User: The target is the bacterial probable 3' cyclic ADP-D-ribose synthase ThsB'.

Target sequence: MTLFTENDLLNNSYKSIQKSYHFSENQAAKNILEQAYKNYDKNKIYDIFLSHSFLDARKILGLKNYIEGLGYSVYVDWIEDKQLDRSKVSKETAGILRERMQSCKSLFFAISENSDHSLWMPWELGYFDGIKQKVAILPVLKSSYDDSYNGQEYLGLYPYVAKGTIINSTQEEIWIHSSQKQYVRFRNWLQQN

Starting minibinder: QSLREMMQEFFFRYRAEARKEIRKEFEENPGLSDEERREARRKIKIKYFDKHFDELFERVEKQ

Modelled complex:
Amino acid sequence: MTLFTENDLLNNSYKSIQKSYHFSENQAAKNILEQAYKNYDKNKIYDIFLSHSFLDARKILGLKNYIEGLGYSVYVDWIEDKQLDRSKVSKETAGILRERMQSCKSLFFAISENSDHSLWMPWELGYFDGIKQKVAILPVLKSSYDDSYNGQEYLGLYPYVAKGTIINSTQEEIWIHSSQKQYVRFRNWLQQN
Amino acid sequence: QSLREMMQEFFFRYRAEARKEIRKEFEENPGLSDEERREARRKIKIKYFDKHFDELFERVEKQ
């Protein structure tokens, strides 16, 4: 089992970004994510509510592409840049998030362990844990050589997501770890009570 | 006290208090169905989440 790296995410973003002389790669990723957000289907049940902190649009898109490539549906939390407004948890925004979370089976919070945190993080993690309990941290390492995930502070209160192949296969899967040695397939984790 | 420290206290306290009440609820009501247990857990977790998040939000606003 390995953790996601920033390079993994960037490489997966290029699967959907089209080169354009009008937009940078980051702006192209933002446009794709904004379009996906506008195409939200209120009648669909998504496998994952993907929340994030301090990851740029290319990395978020790369993560979305990877997980969807495994056959899971992903709702990306793309309601304005909450990372810059850490003191505002508005009733209106919280209401939108509550509605969107009801349509999702689980929540992944993608974060680098050493980045800053926003006030939205405890709200999203705590609320989703309260209504559905299927909450996991998705650690993103800067590199596999020089970085690690230790589950420090409140991050260690939740299981974490890793990637790996199914035994005797080249088929990729995502895995939910309660510890380094204790893990289950994501689809089986969703069915646990 | 830093935002990260206040968030750590928030996560620790609401979950610990909720877990304690959930355990008591199930011990006092051993005949609950699986669905009744899930609903009780949901209500208790949200109760303590709301309580402690209001306190966290107020502390952050004072800074």
């Amino acid at each position: 089992m390995t953790l996601f790296t920033e390079n993994d995410l960037l490489n997966n973003s290029y699967k959907s970004i089209q080169k354009s002389y009008h937009f940078s790669e980051n702006q192209a990723a933002k446009n794709i994510l904004e379009q996906a957000y506008k195409n939200y289907d209120k009648n669909k049940i998504y496998d994952i509510f993907l929340s994030h902190s301090f990851l740029d649009a290319r990395k978020i898109l790369g993560l979305k592409n990877y997980i969807e490539g495994l056959g899971y549906s992903v709702y990306v939390d793309w309601i304005e840049d909450k990372q810059l407004d850490r003191s505002k948890v508005s009733k209106e925004t919280a209401g939108i998030l509550r509605e969107r979370m009801q349509s999702c089976k689980s929540l992944f919070f993608a974060i680098s362990e050493n980045s800053d945190h926003s006030l939205w993080m405890p709200w999203e993690l705590g609320y989703f844990d309260g209504i559905k309990q299927k909450v996991a941290i998705l650690p993103v390492l800067k590199s596999s050589y020089d970085d690690s995930y230790n589950g420090q502070e409140y991050l260690g209160l939740y299981p974490y997501v890793a990637k790996g192949t199914i035994i005797n296969s080249t088929q990729e899967e995502i895995w939910i770890h309660s510890s380094q040695k204790q893990y289950v397939r994501f689809r089986n984790w969703l069915q646990q009570n | 006290q830093s935002l990260r420290e206040m968030m750590q206290e928030f996560f620790f306290r609401y979950r610990a208090e909720a877990r304690k009440e959930i355990r008591k609820e199930f011990e006092e009501n051993p005949g609950l169905s699986d669905e009744e247990r899930r609903e009780a857990r949901r209500k208790i977790k949200i109760k303590y989440f709301d309580k402690h998040f209001d306190e966290l939000f107020e502390r952050v606003e004072k800074q």

Reply: All structures and outcomes here come from computational predictions of the binding interface, not from measurements.

User: What does p.Lys45Arg + p.Phe57Gln do in the binder's second helix?

Reply: It is a predicted gain and becomes the parent. Lys45 forms a salt bridge with target Asp129, which Arg45 only grazes. Gln57 keeps phenylalanine's contact with target Leu119, and binder Leu3 picks up target His117. These contacts don't clearly explain the gain.

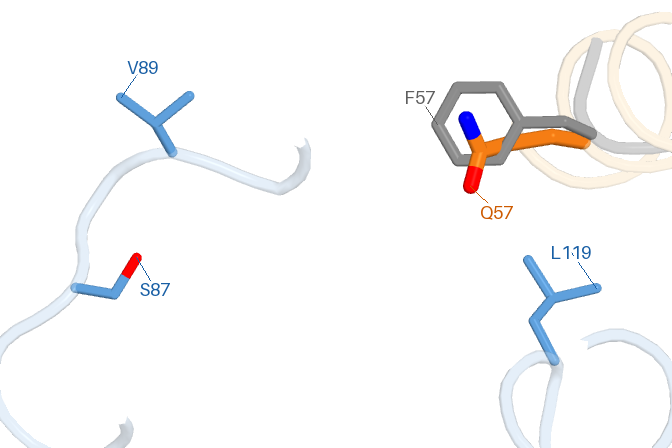
p.Phe57Gln near target Ser87, Val89 and Leu119, with the old side chain gray, the new one orange and target residues blue. These views use one predicted model apiece and draw its polar contacts as dashes; a bond that most other predictions lack is treated as absent in the text.

User: And p.Phe49Gln + p.Leu56Tyr, on the same helix?

Reply: This variant is expected to be a much weaker binder, with no reliable placement on the target. The parent's Phe49 lies against target Trp123, Gly126 and Tyr127, and Leu56 against Leu119. Glutamine gives up an aromatic face and tyrosine adds bulk; either could be responsible.

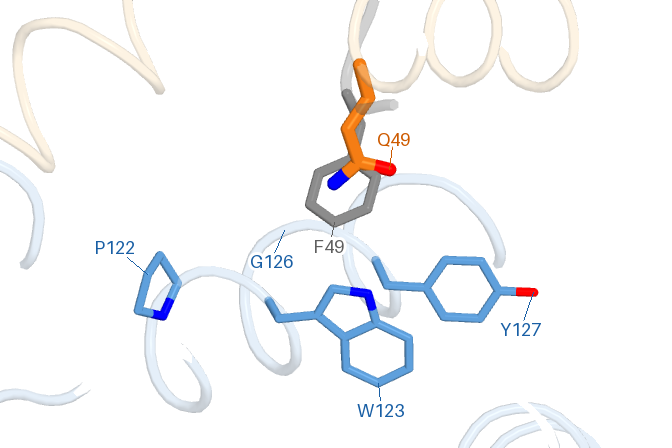
p.Phe49Gln laid onto the parent's pose, with target Pro122, Trp123, Gly126 and Tyr127.

User: What about p.Arg42Gln alone?

Reply: It is a large predicted loss, leaving the binding mode uncertain. Arg42, in the second helix, rests on target Ile131. Its length or charge may matter, but that contact hardly explains so large an effect.

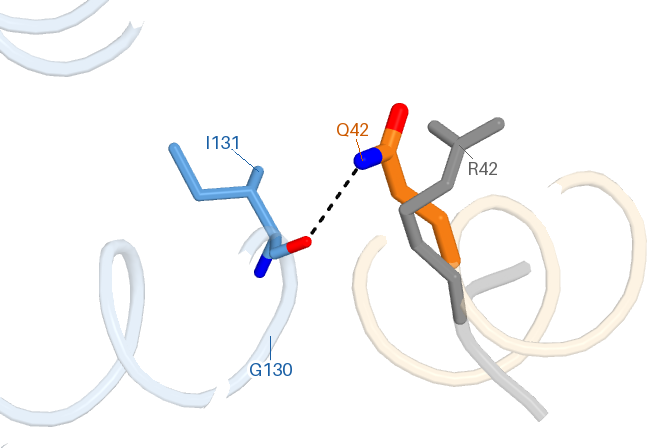
p.Arg42Gln beside target Gly130 and Ile131.

User: How does p.Arg45Lys + p.Leu56Ile fare?

Reply: It is computed to be strongly unfavorable, and no dependable complex emerges. Arg45 only skims target Asp129 and Gly130, while Leu56 meets Leu119. The starting design accommodates Lys45, so suspicion falls on isoleucine, whose branching near the backbone suits helices less well, though its effect isn't isolated.

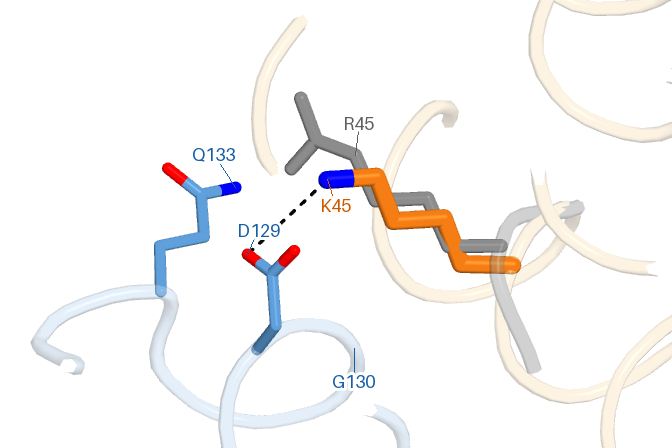
p.Arg45Lys near target Asp129, Gly130 and Gln133.

User: And p.Arg15Pro + p.Leu56Arg?

Reply: Affinity is expected to fall sharply, again without a trustworthy pose. Arg15, in the first helix, pairs with target Asp129 and touches Leu157. Proline removes that charge and may kink the helix, while Arg56 would bring a charge to the target's nonpolar Leu119.

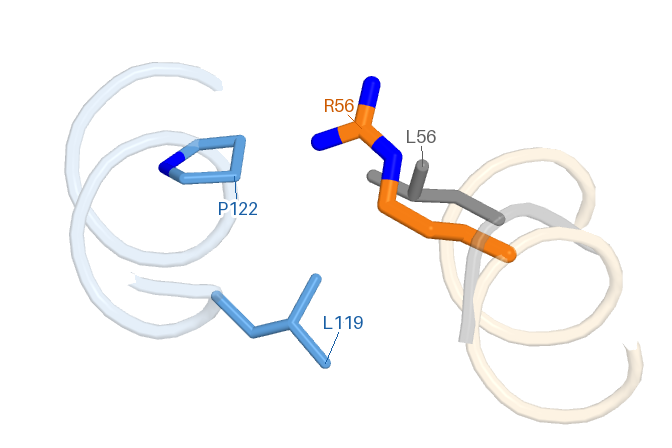
p.Leu56Arg laid onto the parent's pose, with target Leu119 and Pro122.

User: What happens with p.Gln8Leu + p.Tyr14Phe in the first helix?

Reply: The variant is predicted to bind more tightly and becomes the parent. Gln8 touches target Glu153 and hydrogen-bonds to the Tyr154 backbone; Leu8 instead nestles against Pro122 and Tyr154. Tyr14 only brushes the target, whereas Phe14 settles onto Gly126. Both mutations remove polar groups, plausibly suiting this largely nonpolar surface, though the pose also shifts.

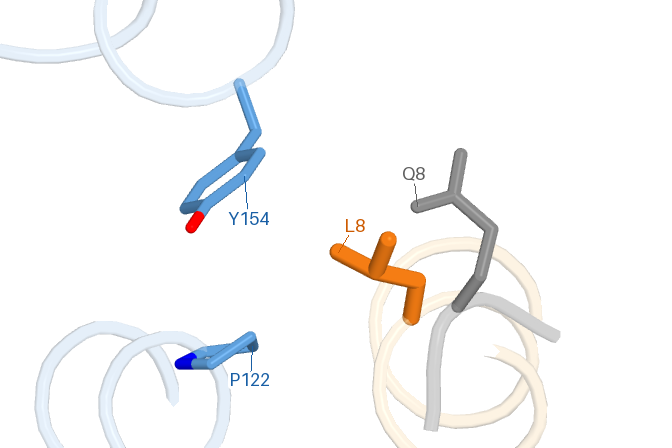
p.Gln8Leu near target Pro122 and Tyr154, with the old binder laid onto the new pose.

User: How about p.Phe12His + p.Arg42Phe?

Reply: That is a large predicted loss. In the first helix, Phe12 contacts target Tyr154, but the more polar His12 meets Leu157. Phe42 still reaches target Ile131, so touching it is apparently not enough. The binder also shifts, and neither mutation can be singled out.

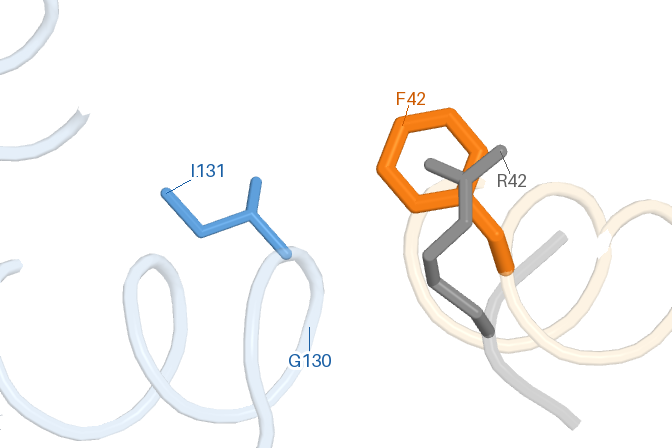
p.Arg42Phe beside target Gly130 and Ile131.

User: And p.Arg15Asp + p.Phe49Val?

Reply: The pair is expected to reduce affinity greatly, and it yields no credible pose. Asp15 would face target Asp129 with a like charge, replacing a salt bridge. Valine is probably too small to span target Trp123, Gly126 and Tyr127 as Phe49 does.

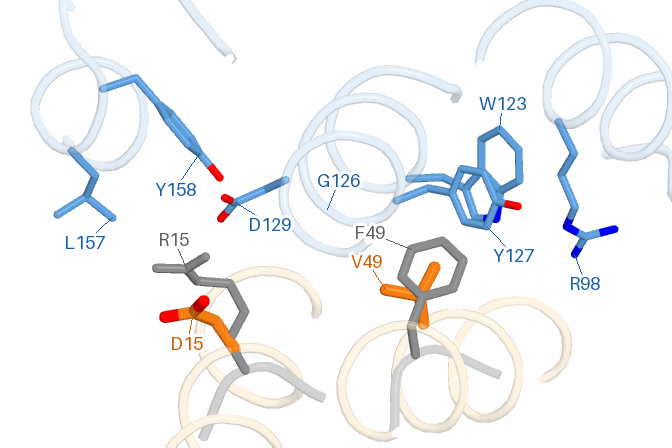
p.Arg15Asp + p.Phe49Val amid target Arg98, Trp123, Gly126, Tyr127, Asp129, Leu157 and Tyr158.

User: What does p.Phe49Glu + p.Asp50Glu give?

Reply: It is predicted to bind far more weakly. The pose shifts, and Glu49 retains target Tyr127 but loses Trp123 and Gly126. Glu50 preserves aspartate's salt bridge to target Arg98, so replacing the ring with a charge is the likelier cause.

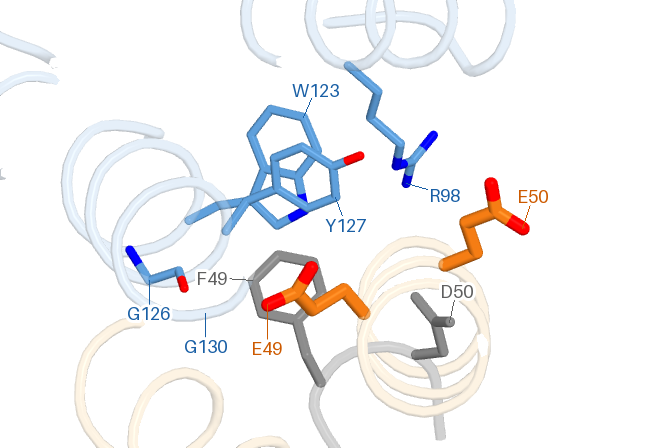
p.Phe49Glu + p.Asp50Glu with target Arg98, Trp123, Gly126, Tyr127 and Gly130.

User: And p.Arg4Ser + p.Gln57Asn?

Reply: This is computed to be unfavorable. Arg4, early in the first helix, hydrogen-bonds to the backbone of target His117, while Ser4 merely grazes Tyr154. Gln57 reaches target Val89, Ser90 and Lys91, but Asn57 scarcely meets Leu119. Both replacements may be too short, and the binder repositions.

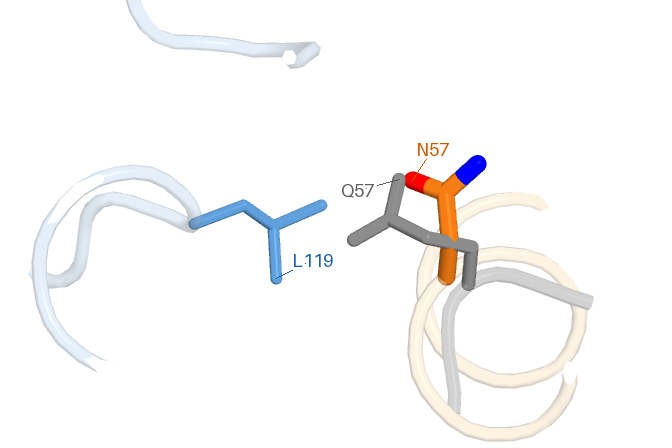
p.Gln57Asn near target Leu119, with the old binder laid onto the new pose.

User: What about p.Leu8Arg + p.Phe14Tyr?

Reply: A much weaker binder is expected. Arg8 gains a salt bridge to target Glu153 but loses leucine's contact with Pro122. Tyr14 hydrogen-bonds to target Asp129 instead of lying on Gly126. In this shifted pose, new polar bonds seem a poor trade for nonpolar packing.

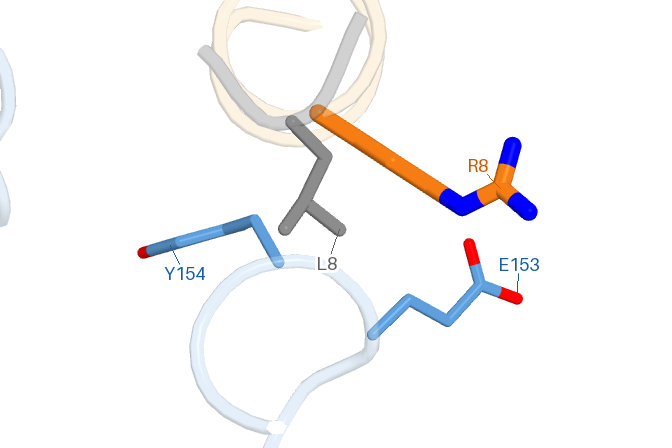
p.Leu8Arg near target Glu153 and Tyr154, with the old binder laid onto the new pose.

User: How does p.Arg4Gln + p.Phe11Leu do?

Reply: It is expected to enhance affinity and is carried forward as the parent. Gln4 trades the hydrogen bond to target His117's backbone for one to Glu153. Leu11 keeps target Tyr154 and Leu157, gives up phenylalanine's Pro122, Gly126 and Tyr158, and adds Leu125. The smaller side chain may let the first helix seat differently, but the credit can't be divided.

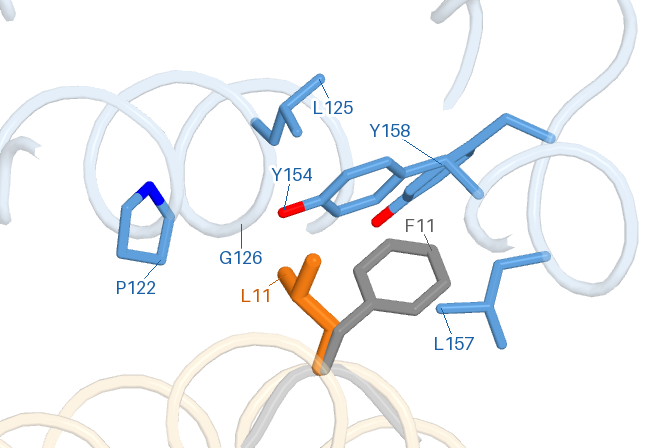
p.Phe11Leu among target Pro122, Leu125, Gly126, Tyr154, Leu157 and Tyr158, with the old binder laid onto the new pose.

User: And p.Leu3Ile + p.Arg42Asn?

Reply: The result is a predicted loss. Near the binder's N-terminus, Ile3 touches target His117 more firmly than leucine does. Asn42, like arginine in this parent, only skirts target Gly130 and Ile131. Binder Phe53 loses target Pro122, but the contacts offer no clear explanation.

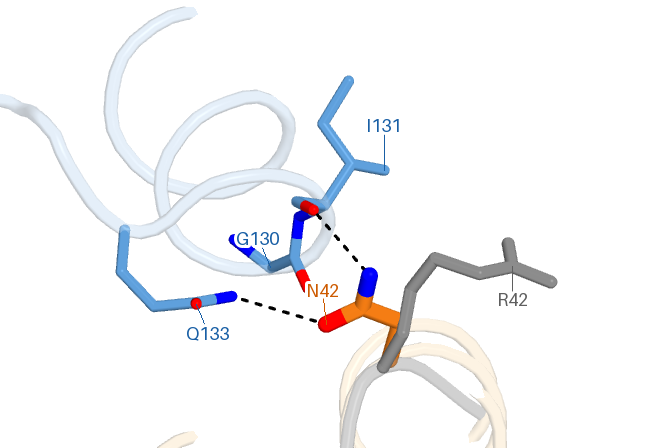
p.Arg42Asn near target Gly130, Ile131 and Gln133.

User: What does p.Met7Ser do alone?

Reply: It is computed to be favorable, making this the parent. Met7, in the first helix, touches target Met121 and Pro122; serine keeps only Pro122. Meanwhile binder Leu3 gains target Ser118, and binder Phe53 gains Leu119. A small residue here may let both helices settle closer.

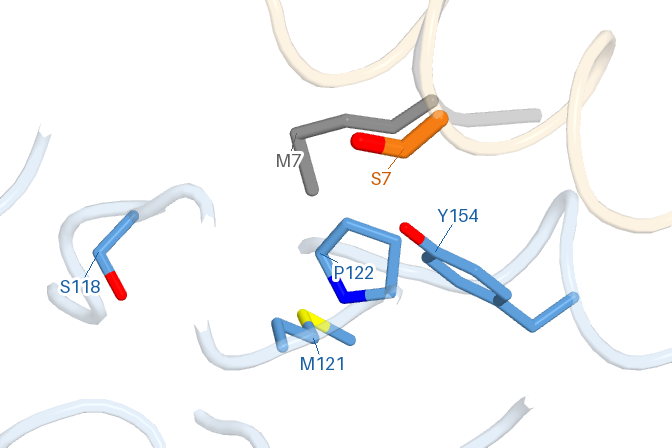
p.Met7Ser with target Ser118, Met121, Pro122 and Tyr154.

User: And p.Ser7Met + p.Gln57Trp?

Reply: The predicted loss is large. Met7 adds target His117 and Met121, but the contacts just gained by binder Leu3 and Phe53 disappear, consistent with crowding. Trp57 leans on target Lys88 and Val89, giving up glutamine's hydrogen bond to the Val89 backbone and its contact with Leu119. Both mutations probably contribute.

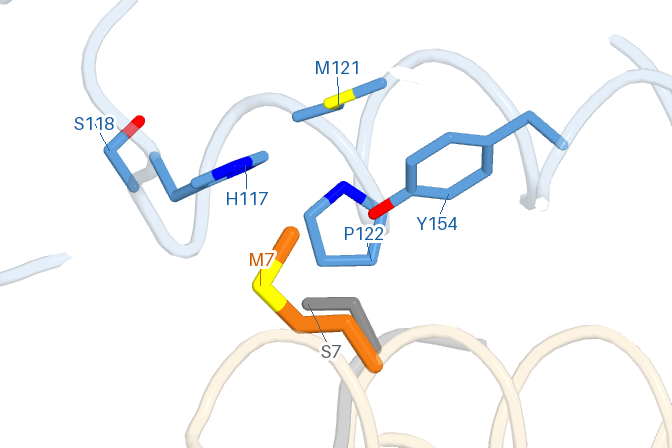
p.Ser7Met with target His117, Ser118, Met121, Pro122 and Tyr154.

User: What about p.Arg23Glu + p.Ile46Leu?

Reply: Predicted affinity is essentially unchanged, so the parent stays. Position 23, in the first helix, makes no lasting target contact with either charge. In the second, Leu46 covers target Tyr127, Gly130 and Ile131 just as isoleucine does, suggesting either nonpolar shape fits.

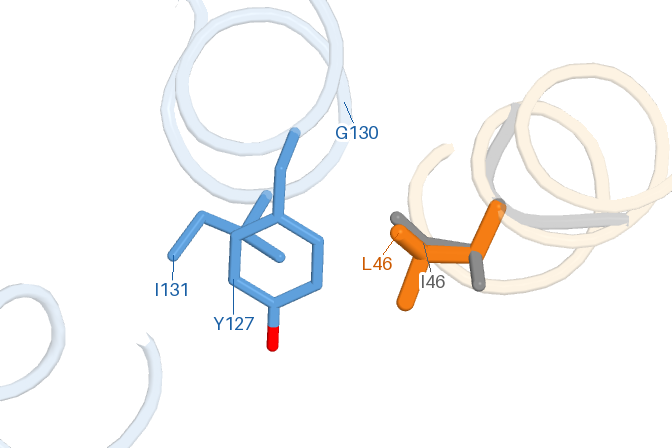
p.Ile46Leu against target Tyr127, Gly130 and Ile131.

User: And p.Leu11Met + p.Phe53Arg?

Reply: This variant is predicted to bind much more weakly, with no convincing pose. Leu11 fits against target Leu125, Tyr154 and Leu157, and Phe53, in the second helix, against Val89, Leu119, Pro122 and Trp123. Methionine stays nonpolar, so putting arginine into the latter hydrophobic cluster is the likelier problem.

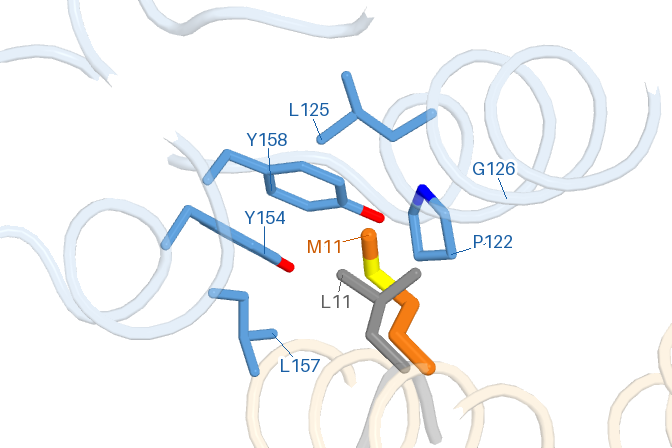
p.Leu11Met among target Pro122, Leu125, Gly126, Tyr154, Leu157 and Tyr158.

User: Which design comes out best overall?

Reply: The one carrying p.Arg4Gln + p.Met7Ser + p.Gln8Leu + p.Phe11Leu + p.Tyr14Phe + p.Lys45Arg + p.Phe57Gln. It is expected to be a much stronger binder than the start, and its interface is confidently predicted.

Final sequence: QSLQEMSLEFLFRFRAEARKEIRKEFEENPGLSDEERREARRKIRIKYFDKHFDELQERVEKQ

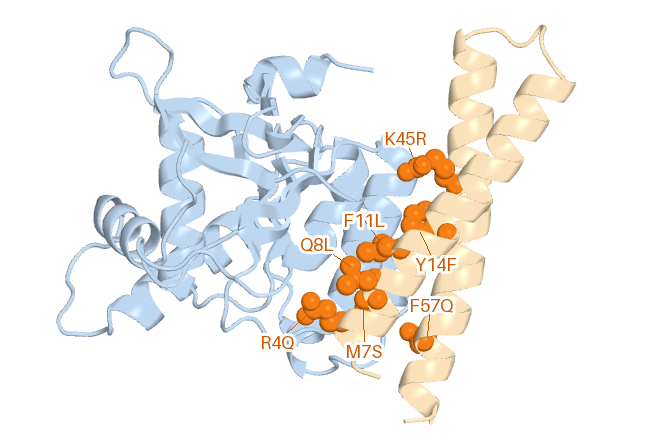
The final complex, with the target pale blue, the binder pale orange and side chains that differ from the start as orange spheres.

User: What does this target want from a binder?

Reply: The predictions favor a nonpolar core across both helices, although paired mutations leave most individual preferences inferred. On the first helix, that means Leu8 and Leu11 around target Tyr154, and Phe14 over Gly126, with a small serine at position 7 beside target Pro122. On the second, Phe49 and Phe53 flank target Trp123, Leu56 meets target Leu119, and position 46 takes isoleucine or leucine.

Around that core, they favor long polar side chains. Binder Arg15 and Arg45 both pair with target Asp129 in the final model, Gln4 hydrogen-bonds to target Glu153, and Gln57 to the target's Val89 backbone. Arg42 is worth keeping, though the reason is unclear.

They argue against charged or smaller residues at 49 and 53, replacing Leu56, proline or an acid at 15, and bulk at 7. A new salt bridge or hydrogen bond doesn't appear to repay lost nonpolar fit.